A minibinder against the Immunity MXAN-0049 protein domain-containing protein

The surface covered by this binder is made mostly of loops, where acidic side chains lie alongside small polar residues and exposed hydrophobic groups. It belongs to the Immunity MXAN-0049 protein domain-containing protein of an Ectothiorhodospiraceae bacterium. Every structure and every effect on binding described here is predicted by computation, not measured.

Target sequence: MTYYVMNGEGVYPILVIEKEPRLPGGPWYHGHKLEITVPTPLEYVLEVEDEEPDSNIKMLNNSCAKPVMHNSLLEALQSAGVDNLELFPARVTNPNTGEVHEDYQAFNVLGLVSAADLENSTLMNESDSPTLLDTDFDGLVIDEEKTMGFRLFRLAENCSAIVVSEEVKMAIEERGIPGIVFYGPGEWSG

The starting binder, with 64 residues and three helices: MDKLLTEEDLKKLLQRFKGRIEKLNIEIKDMISWIVKSSGAESYEEMTEDDFIALMKVYFQRKR

Predicted structure:
């Protein structure tokens, strides 16, 4: 079935993490359980341009080392059978107003899956021997035969990407969760 | 433990991605600082090349 890269898109103001907690062990892109004790709640700070109140905070921010999602998105994922996340309570603070949002979870995906269809994808880098994390896509295509039954996973060929099944996408859309973008076959560059 | 990034490796990466860095008007020092802090490292020499590349690609997304 069709698979999509899922990312958070939105209008201003955006949950753009100015500061995220500094923890050892690199970004949460490795697909395995964290080897550290995570202090909770994790404290995130919004990047806010003006003193406007929080009104359109992103439901998903995967543009950081320790991604976060709103609880409503998490509920949609779980309703679609996603069960491979380590979750950590997060607090998201607007530094200008002091407003605190406690309905977010930081998350670590358990599953780094080599599912790129390299023959049918368009690549930016024409390397003879692309490494697992050295592949640059100018049109990613997922090979559904390689997804190993995961409904949500990080792509081994570019681990900044979170890939979801069509069933997960539909569950999110049915709930009307704003600010989630899905890139289908050939639509994602990264 | 994977191989850690060397200064020579970093120079090669910056050259490889020069076009994107210039198009996005990125200050290289700011990018490296963000990458290192995000990973929890004290310097890029404490990072694997794979983690550095992954965070650099995320930094590009942030600058679009």
């Amino acid at each position: 079935m069709t698979y999509y890269v899922m990312n958070g898109e939105g209008v201003y103001p955006i949950l753009v993490i100015e500061k995220e907690p500094r923890l050892p062990g690199g970004p949460w892109y490795h697909g395995h359980k964290l080897e550290i004790t995570v202090p909770t709640p994790l404290e995130y700070v919004l990047e806010v341009e003006d003193e406007e109140p929080d009104s359109n905070i992103k439901m998903l921010n995967n543009s950081c080392a320790k991604p976060v999602m709103h609880n409503s998105l998490l509920e949609a994922l779980q309703s679609a059978g996603v069960d491979n996340l380590e979750l950590f309570p997060a607090r998201v603070t607007n530094p200008n107003t002091g407003e605190v949002h406690e309905d977010y979870q930081a998350f670590n995906v358990l599953g780094l899956v080599s599912a790129a269809d390299l023959e049918n994808s368009t690549l930016m880098n024409e390397s003879d021997s692309p490494t697992l994390l050295d592949t640059d896509f100018d049109g990613l295509v997922i090979d559904e035969e390689k997804t190993m039954g995961f409904r949500l996973f990080r792509l081994a060929e570019n681990c900044s990407a979170i890939v979801v099944s069509e069933e997960v996408k539909m569950a999110i859309e049915e709930r009307g969760i704003p600010g989630i973008v899905f890139y289908g076959p050939g639509e994602w560059s990264g | 433990m994977d191989k850690l990034l060397t200064e020579e490796d970093l120079k090669k990466l910056l050259q490889r991605f020069k076009g994107r860095i210039e198009k996005l008007n990125i200050e290289i020092k700011d990018m490296i600082s963000w990458i290192v802090k995000s990973s929890g490292a004290e310097s890029y020499e404490e990072m694997t090349e794979d983690d550095f590349i992954a965070l650099m690609k995320v930094y590009f997304q942030r600058k679009r």

Each trial alters the best design so far, called the parent sequence.

Trial 1 makes Asp51Thr/Lys57Ser/Val58Thr/Arg62Lys in the binder's third helix. Asp51 touches target Pro27 and His30, Lys57 bonds to target Thr135 and Asp136, Val58 rests against target Tyr29 and Ser63, and Arg62 also meets Ser63. Computed binding goes down sharply, and no reliable pose emerges. Lost polar and hydrophobic contacts may both contribute, but no single substitution can be blamed.

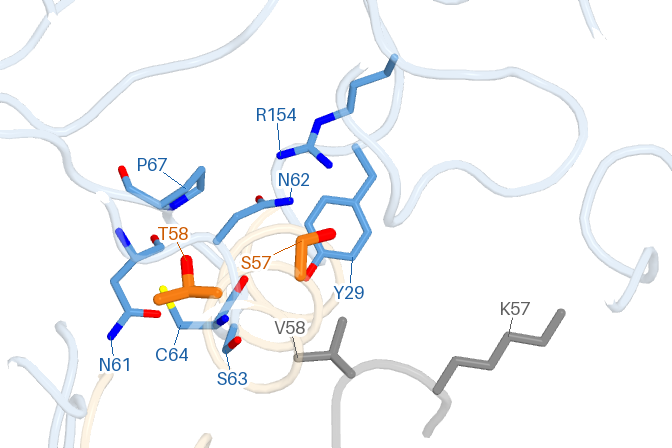
Lys57Ser/Val58Thr overlaid on the parent pose near target Tyr29, Ser63 and Cys64, with old side chains gray, new ones orange and target residues blue. In every panel, a dashed line is a polar contact in that particular model; the text goes by what most predictions agree on, which may be fewer bonds.

Trial 2 makes Phe17His in the first helix, where the phenyl ring lies against target Asp136. The modelled interface improves, and this variant becomes the parent sequence. His17 hydrogen-bonds to target Asp134 and Asp136, and a polar side chain probably suits these carboxylates better than a hydrophobic ring. Other contacts shift too: binder Val58 gains target Cys64, while binder Arg16 loses its salt bridge to Asp136.

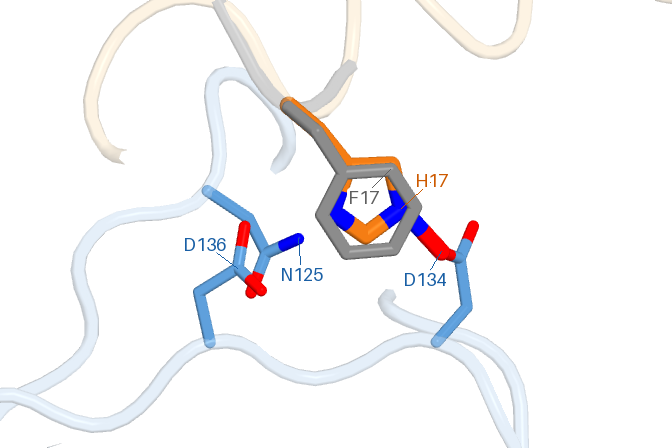
Phe17His, with the old binder overlaid on the new pose, beside target Asp134 and Asp136.

Trial 3 tests Asp51Asn. The aspartate sits against target Pro27 and hydrogen-bonds to His30. The variant underperforms in silico by a wide margin and cannot be placed with confidence. Since asparagine keeps nearly the same shape, the charge or hydrogen-bond acceptors of the carboxylate probably matter.

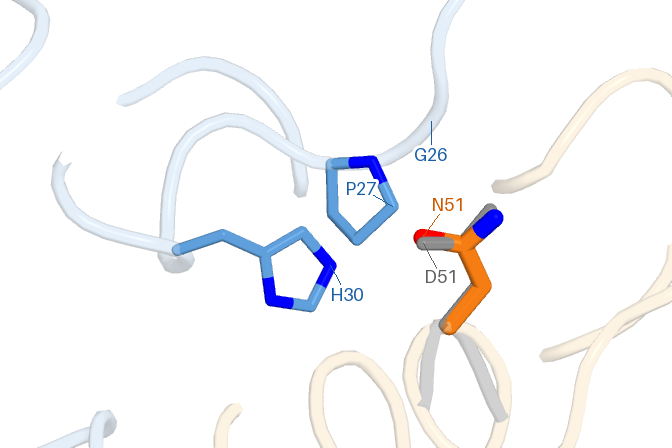
Asp51Asn overlaid on the parent pose near target Pro27 and His30.

Trial 4 introduces Gly19Lys in the first helix, where glycine only grazes target Met124 and Glu126. Computed binding goes down steeply. No dependable pose results, and the faint original contacts do not explain the loss.

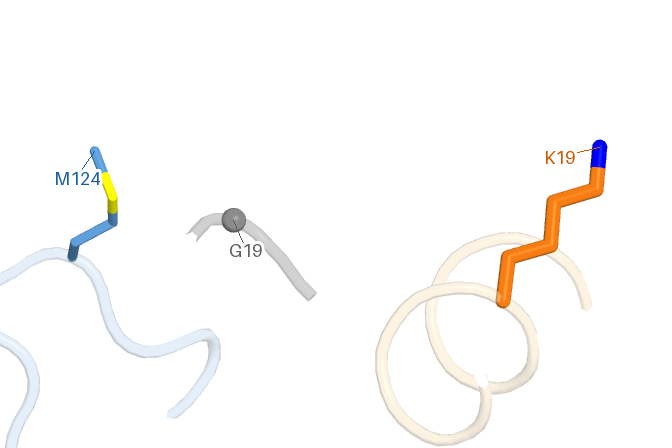
Gly19Lys overlaid on the parent pose beside target Met124.

Trial 5 combines Arg16His/Ile53Leu/Lys57Val/Arg64Ala. Binder Arg16, Lys57 and Arg64 form salt bridges with target Asp134, Asp136 and Glu9 respectively, and Ile53 leans on Asp134. The modelled interface deteriorates greatly, leaving the pose uncertain. Removing so much positive charge opposite an acidic surface is a plausible cause.

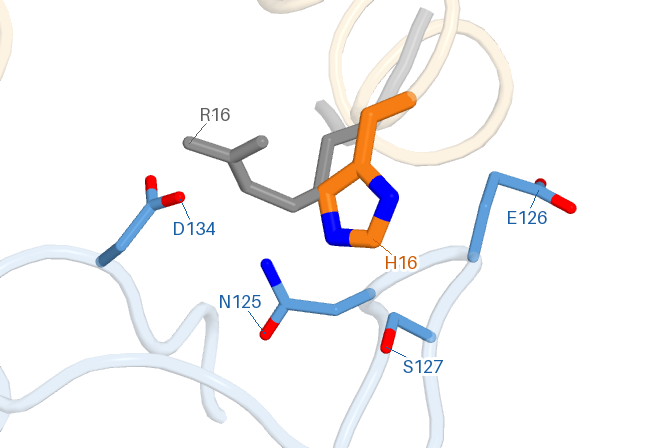
Arg16His overlaid on the parent pose near target Glu126 and Asp134.

Trial 6 makes Leu13Ala/Arg20Gln/Lys37Ile/Ser39Ala. Arg20 contacts target Met124, the Phe137 backbone and Asp138, while the others only brush the target. Computed binding is essentially unchanged, and the parent sequence stays. Gln20 keeps Met124 and reaches target Asp136 and the Gly190 backbone, which may offset the lost salt bridge to Asp138.

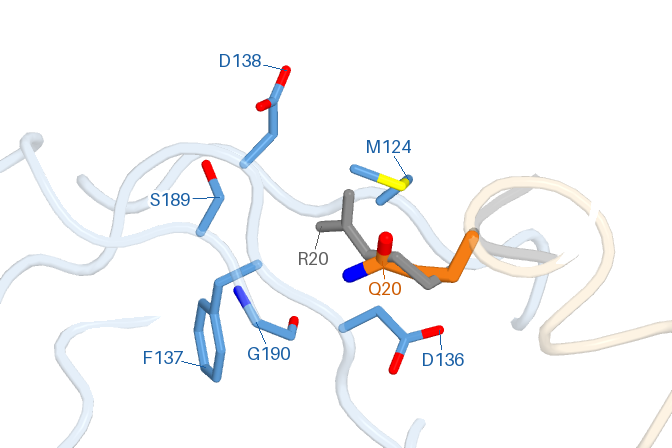
Arg20Gln among target Met124, Asp136, Asp138 and Gly190.

Trial 7 tests Arg16Gln/Lys37Asn/Asp51Lys/Leu55Gln. Arg16 pairs with target Asp134, Lys37 skims target Arg22, Asp51 bonds to target His30, and Leu55 lies against target Pro27 and Ala65. The variant severely underperforms in silico, with no trustworthy pose. Reversing the charge at position 51 is a likely contributor given trial 3, though the lost salt bridge and leucine may also count.

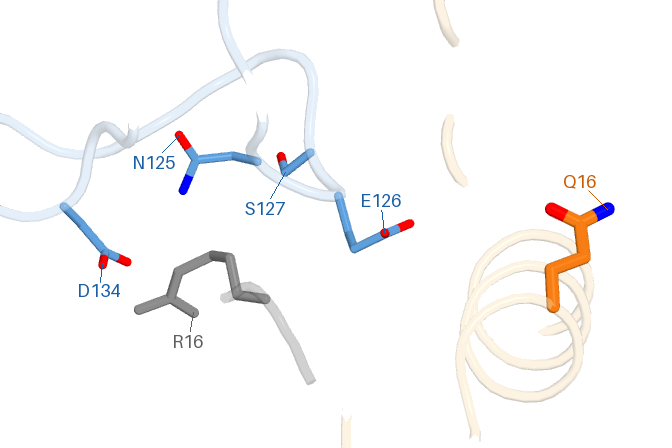
Arg16Gln overlaid on the parent pose near target Glu126 and Asp134.

Trial 8 introduces Lys18Tyr/Ala54Asp/Leu55Phe/Arg64Val. Lys18 lightly touches target Glu126, and Ala54 sits just within reach of target Pro27, Tyr29, His30 and Cys159. Leu55 meets target Pro27 and Ala65, and Arg64 bonds to target Glu9 and Ser189. Computed binding goes far down, and the pose is unresolved. Added charge and bulk may fit poorly around Pro27, although the effects cannot be separated.

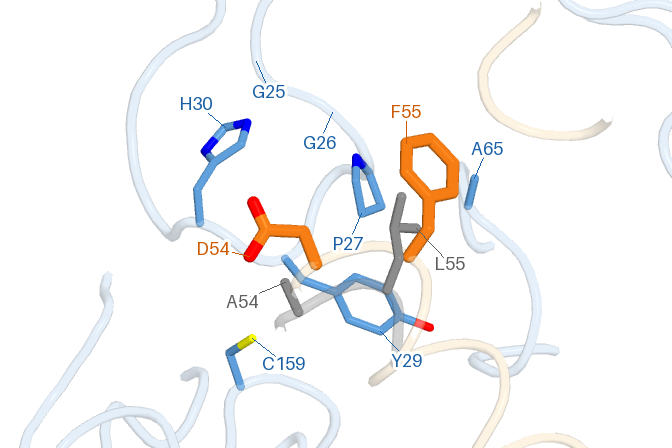
Ala54Asp/Leu55Phe near target Pro27, Tyr29, His30 and Ala65.

Trial 9 makes Arg16Met/Lys23Glu/Leu55His/Arg62His. Arg16 and Lys23 pair with target Asp134 and Asp138, Leu55 covers target Pro27 and Ala65, and Arg62 bonds to the backbone of target Ser63. The modelled interface deteriorates markedly. His55 keeps the leucine's partners, but Met16 and His62 hardly reach the target, and Glu23 puts negative charge beside Asp138. Lost attraction and new repulsion probably both contribute.

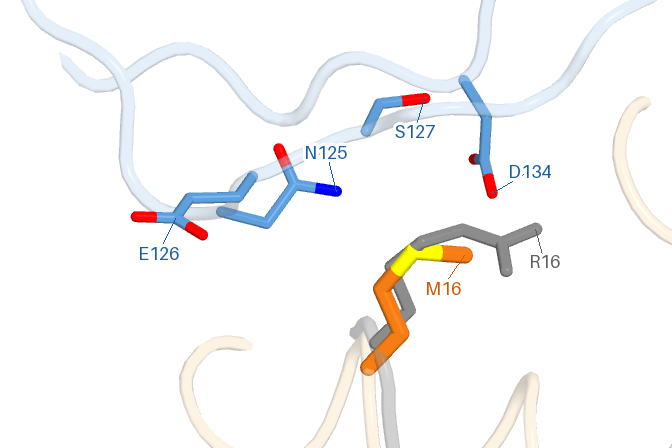
Arg16Met beside target Asn125, Glu126, Ser127 and Asp134.

Trial 10 combines Arg16Gln/Arg20Ala/Ala54Tyr/Phe60Tyr. The arginines pair with target Asp134 and Asp138, while Ala54 grazes the target's Pro27 loop and Phe60 grazes target Asp136. Computed binding goes down heavily, with no credible placement. The variant may suffer from losing the salt bridges, from crowding at position 54, or from both.

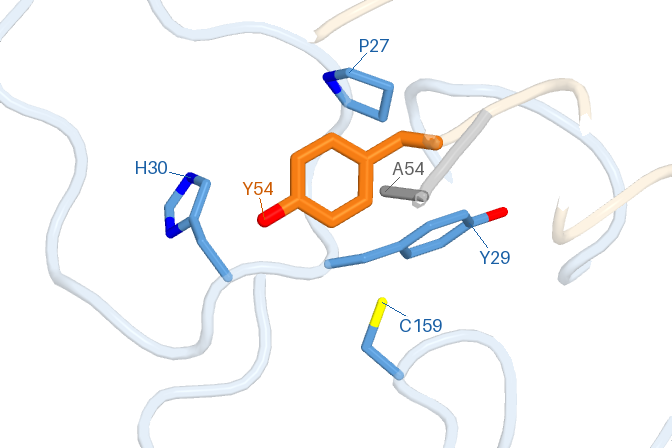
Ala54Tyr near target Pro27, Tyr29, His30 and Cys159.

Trial 11 tests His17Glu/Lys18Arg/Lys37Glu/Asp50Asn. His17 hydrogen-bonds to target Asp134 and Asp136, and the rest make only marginal contact. In silico, the variant underperforms badly. Its pose is uncertain, but a glutamate facing those aspartates would be expected to repel them.

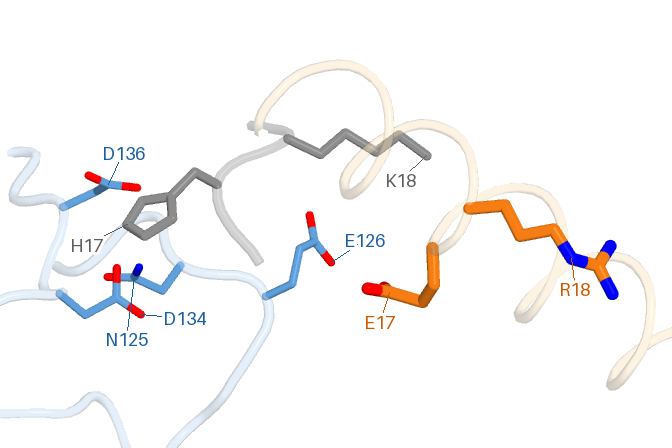
His17Glu/Lys18Arg overlaid on the parent pose near target Glu126, Asp134 and Asp136.

Trial 12 makes Gln61Lys in the third helix, where glutamine rests on target Ser160. The modelled interface deteriorates sharply. Lys61 hydrogen-bonds to the backbones of target Asn62 and Ser160, while binder Val58 loses target Cys64. The new bonds may not repay the cost of confining a long, charged side chain.

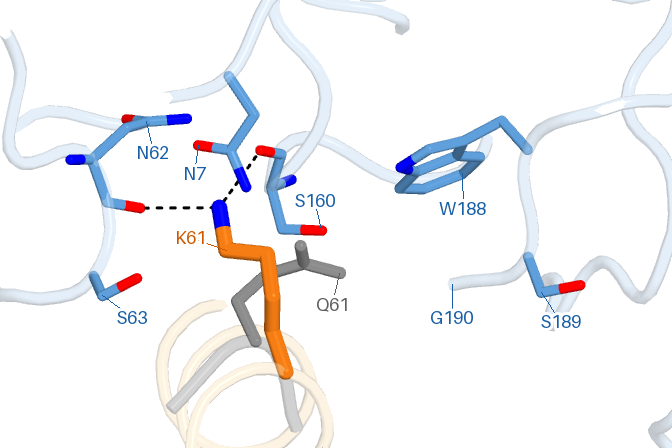
Gln61Lys among target Asn7, Asn62, Ser63 and Ser160.

Trial 13 introduces His17Asn, replacing the ring that bonds to target Asp134 and Asp136. Computed binding holds about level, and the parent sequence keeps histidine. Asn17 scarcely touches the aspartates. The binder's second helix gains contacts with target Cys64, Ala65 and Lys66 as its third helix loses some there. This shift may compensate, or neutral polarity at position 17 may matter more than particular hydrogen bonds.

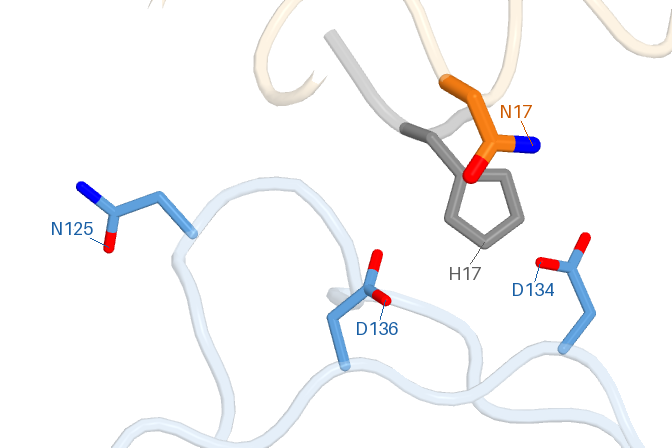
His17Asn beside target Asn125, Asp134 and Asp136.

Trial 14 tests Arg64Tyr at the binder's C-terminus, where arginine pairs with target Glu9 and bonds to the Ser189 backbone. The variant performs about equally in silico and is not carried forward. Tyr64 lies against target Ser189 and Gly190, apparently an even trade of polar bonds for packing.

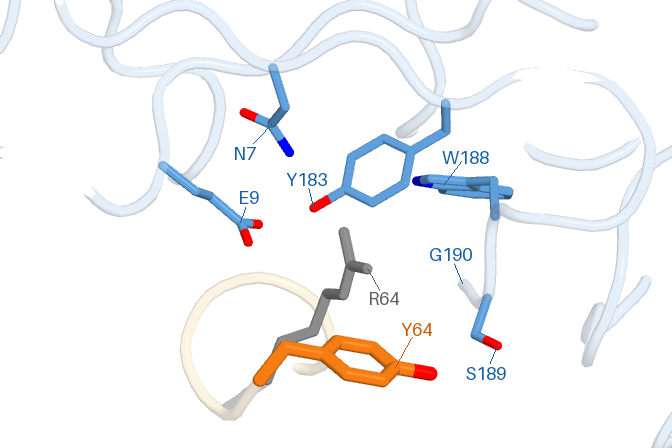
Arg64Tyr near target Glu9, Ser189 and Gly190.

Trial 15 combines Leu13Ile/Gly19Lys/Glu49Val/Gln61Asn. Leu13 brushes target Asp134, Gly19 grazes target Met124 and Glu126, Glu49 has no lasting contact, and Gln61 rests on target Ser160. Computed binding goes up, and all four substitutions are kept. Asn61 hydrogen-bonds to target Asn7, Ser63 and the Asn62 backbone, and Lys19 settles against Met124. Ile13 and Val49 make no steady contact, and binder Arg62 loses its bond to the Ser63 backbone. The shorter amide may fit its polar surroundings well, but its effect is not isolated. Gly19Lys was strongly unfavorable alone, so its effect appears to depend on the accompanying substitutions.

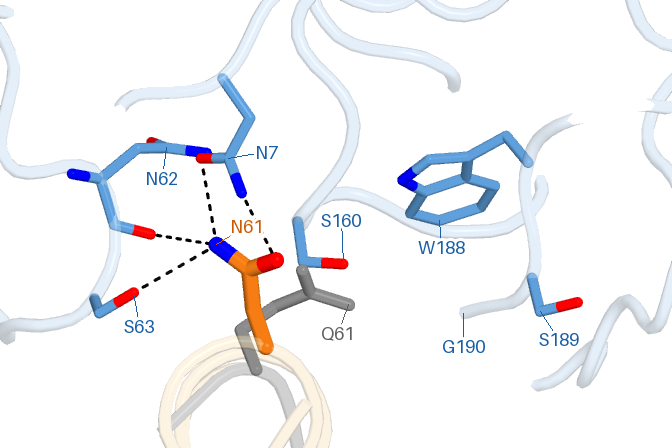
Gln61Asn among target Asn7, Asn62, Ser63 and Ser160.

The best design overall is that of trial 15, carrying Leu13Ile/Phe17His/Gly19Lys/Glu49Val/Gln61Asn. It far outperforms the starting binder in silico, and its interface is predicted with confidence.

Final sequence: MDKLLTEEDLKKILQRHKKRIEKLNIEIKDMISWIVKSSGAESYEEMTVDDFIALMKVYFNRKR

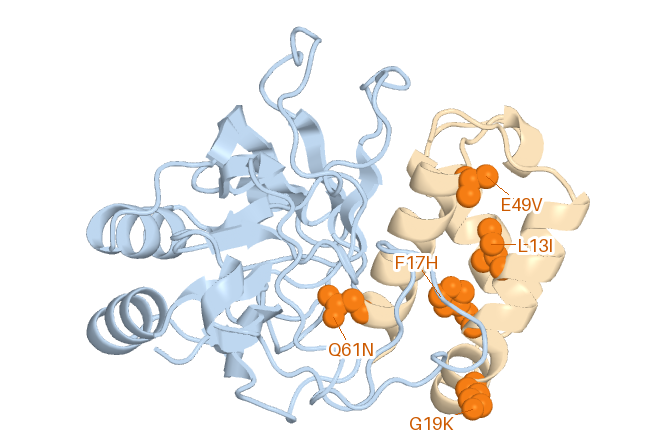
The whole final complex, with the target pale blue, the binder pale orange and side chains that differ from the start as orange spheres.

The predictions favor a binder that engages this target through its first and third helices. Binder Arg16, Lys57 and Lys23 supply positive charge opposite target Asp134, Asp136 and Asp138, with a polar histidine or asparagine at binder position 17. Aspartate is preferred at binder position 51, facing target His30, and a neutral amide at position 61, near target Asn62 and Ser63. Binder Leu55 and Val58 provide hydrophobic packing over target Pro27, Tyr29, Cys64 and Ala65, beside the binder's small Ala54. The evidence for these nonpolar residues and for the basic ones comes only from contacts and combined substitutions. Binder positions 20 and 64 tolerate some change. The predictions disfavor neutralizing Asp51 or placing lysine at position 61 and, less directly, setting acidic residues opposite the target's aspartates, removing several salt bridges together, or adding bulk or charge at position 54.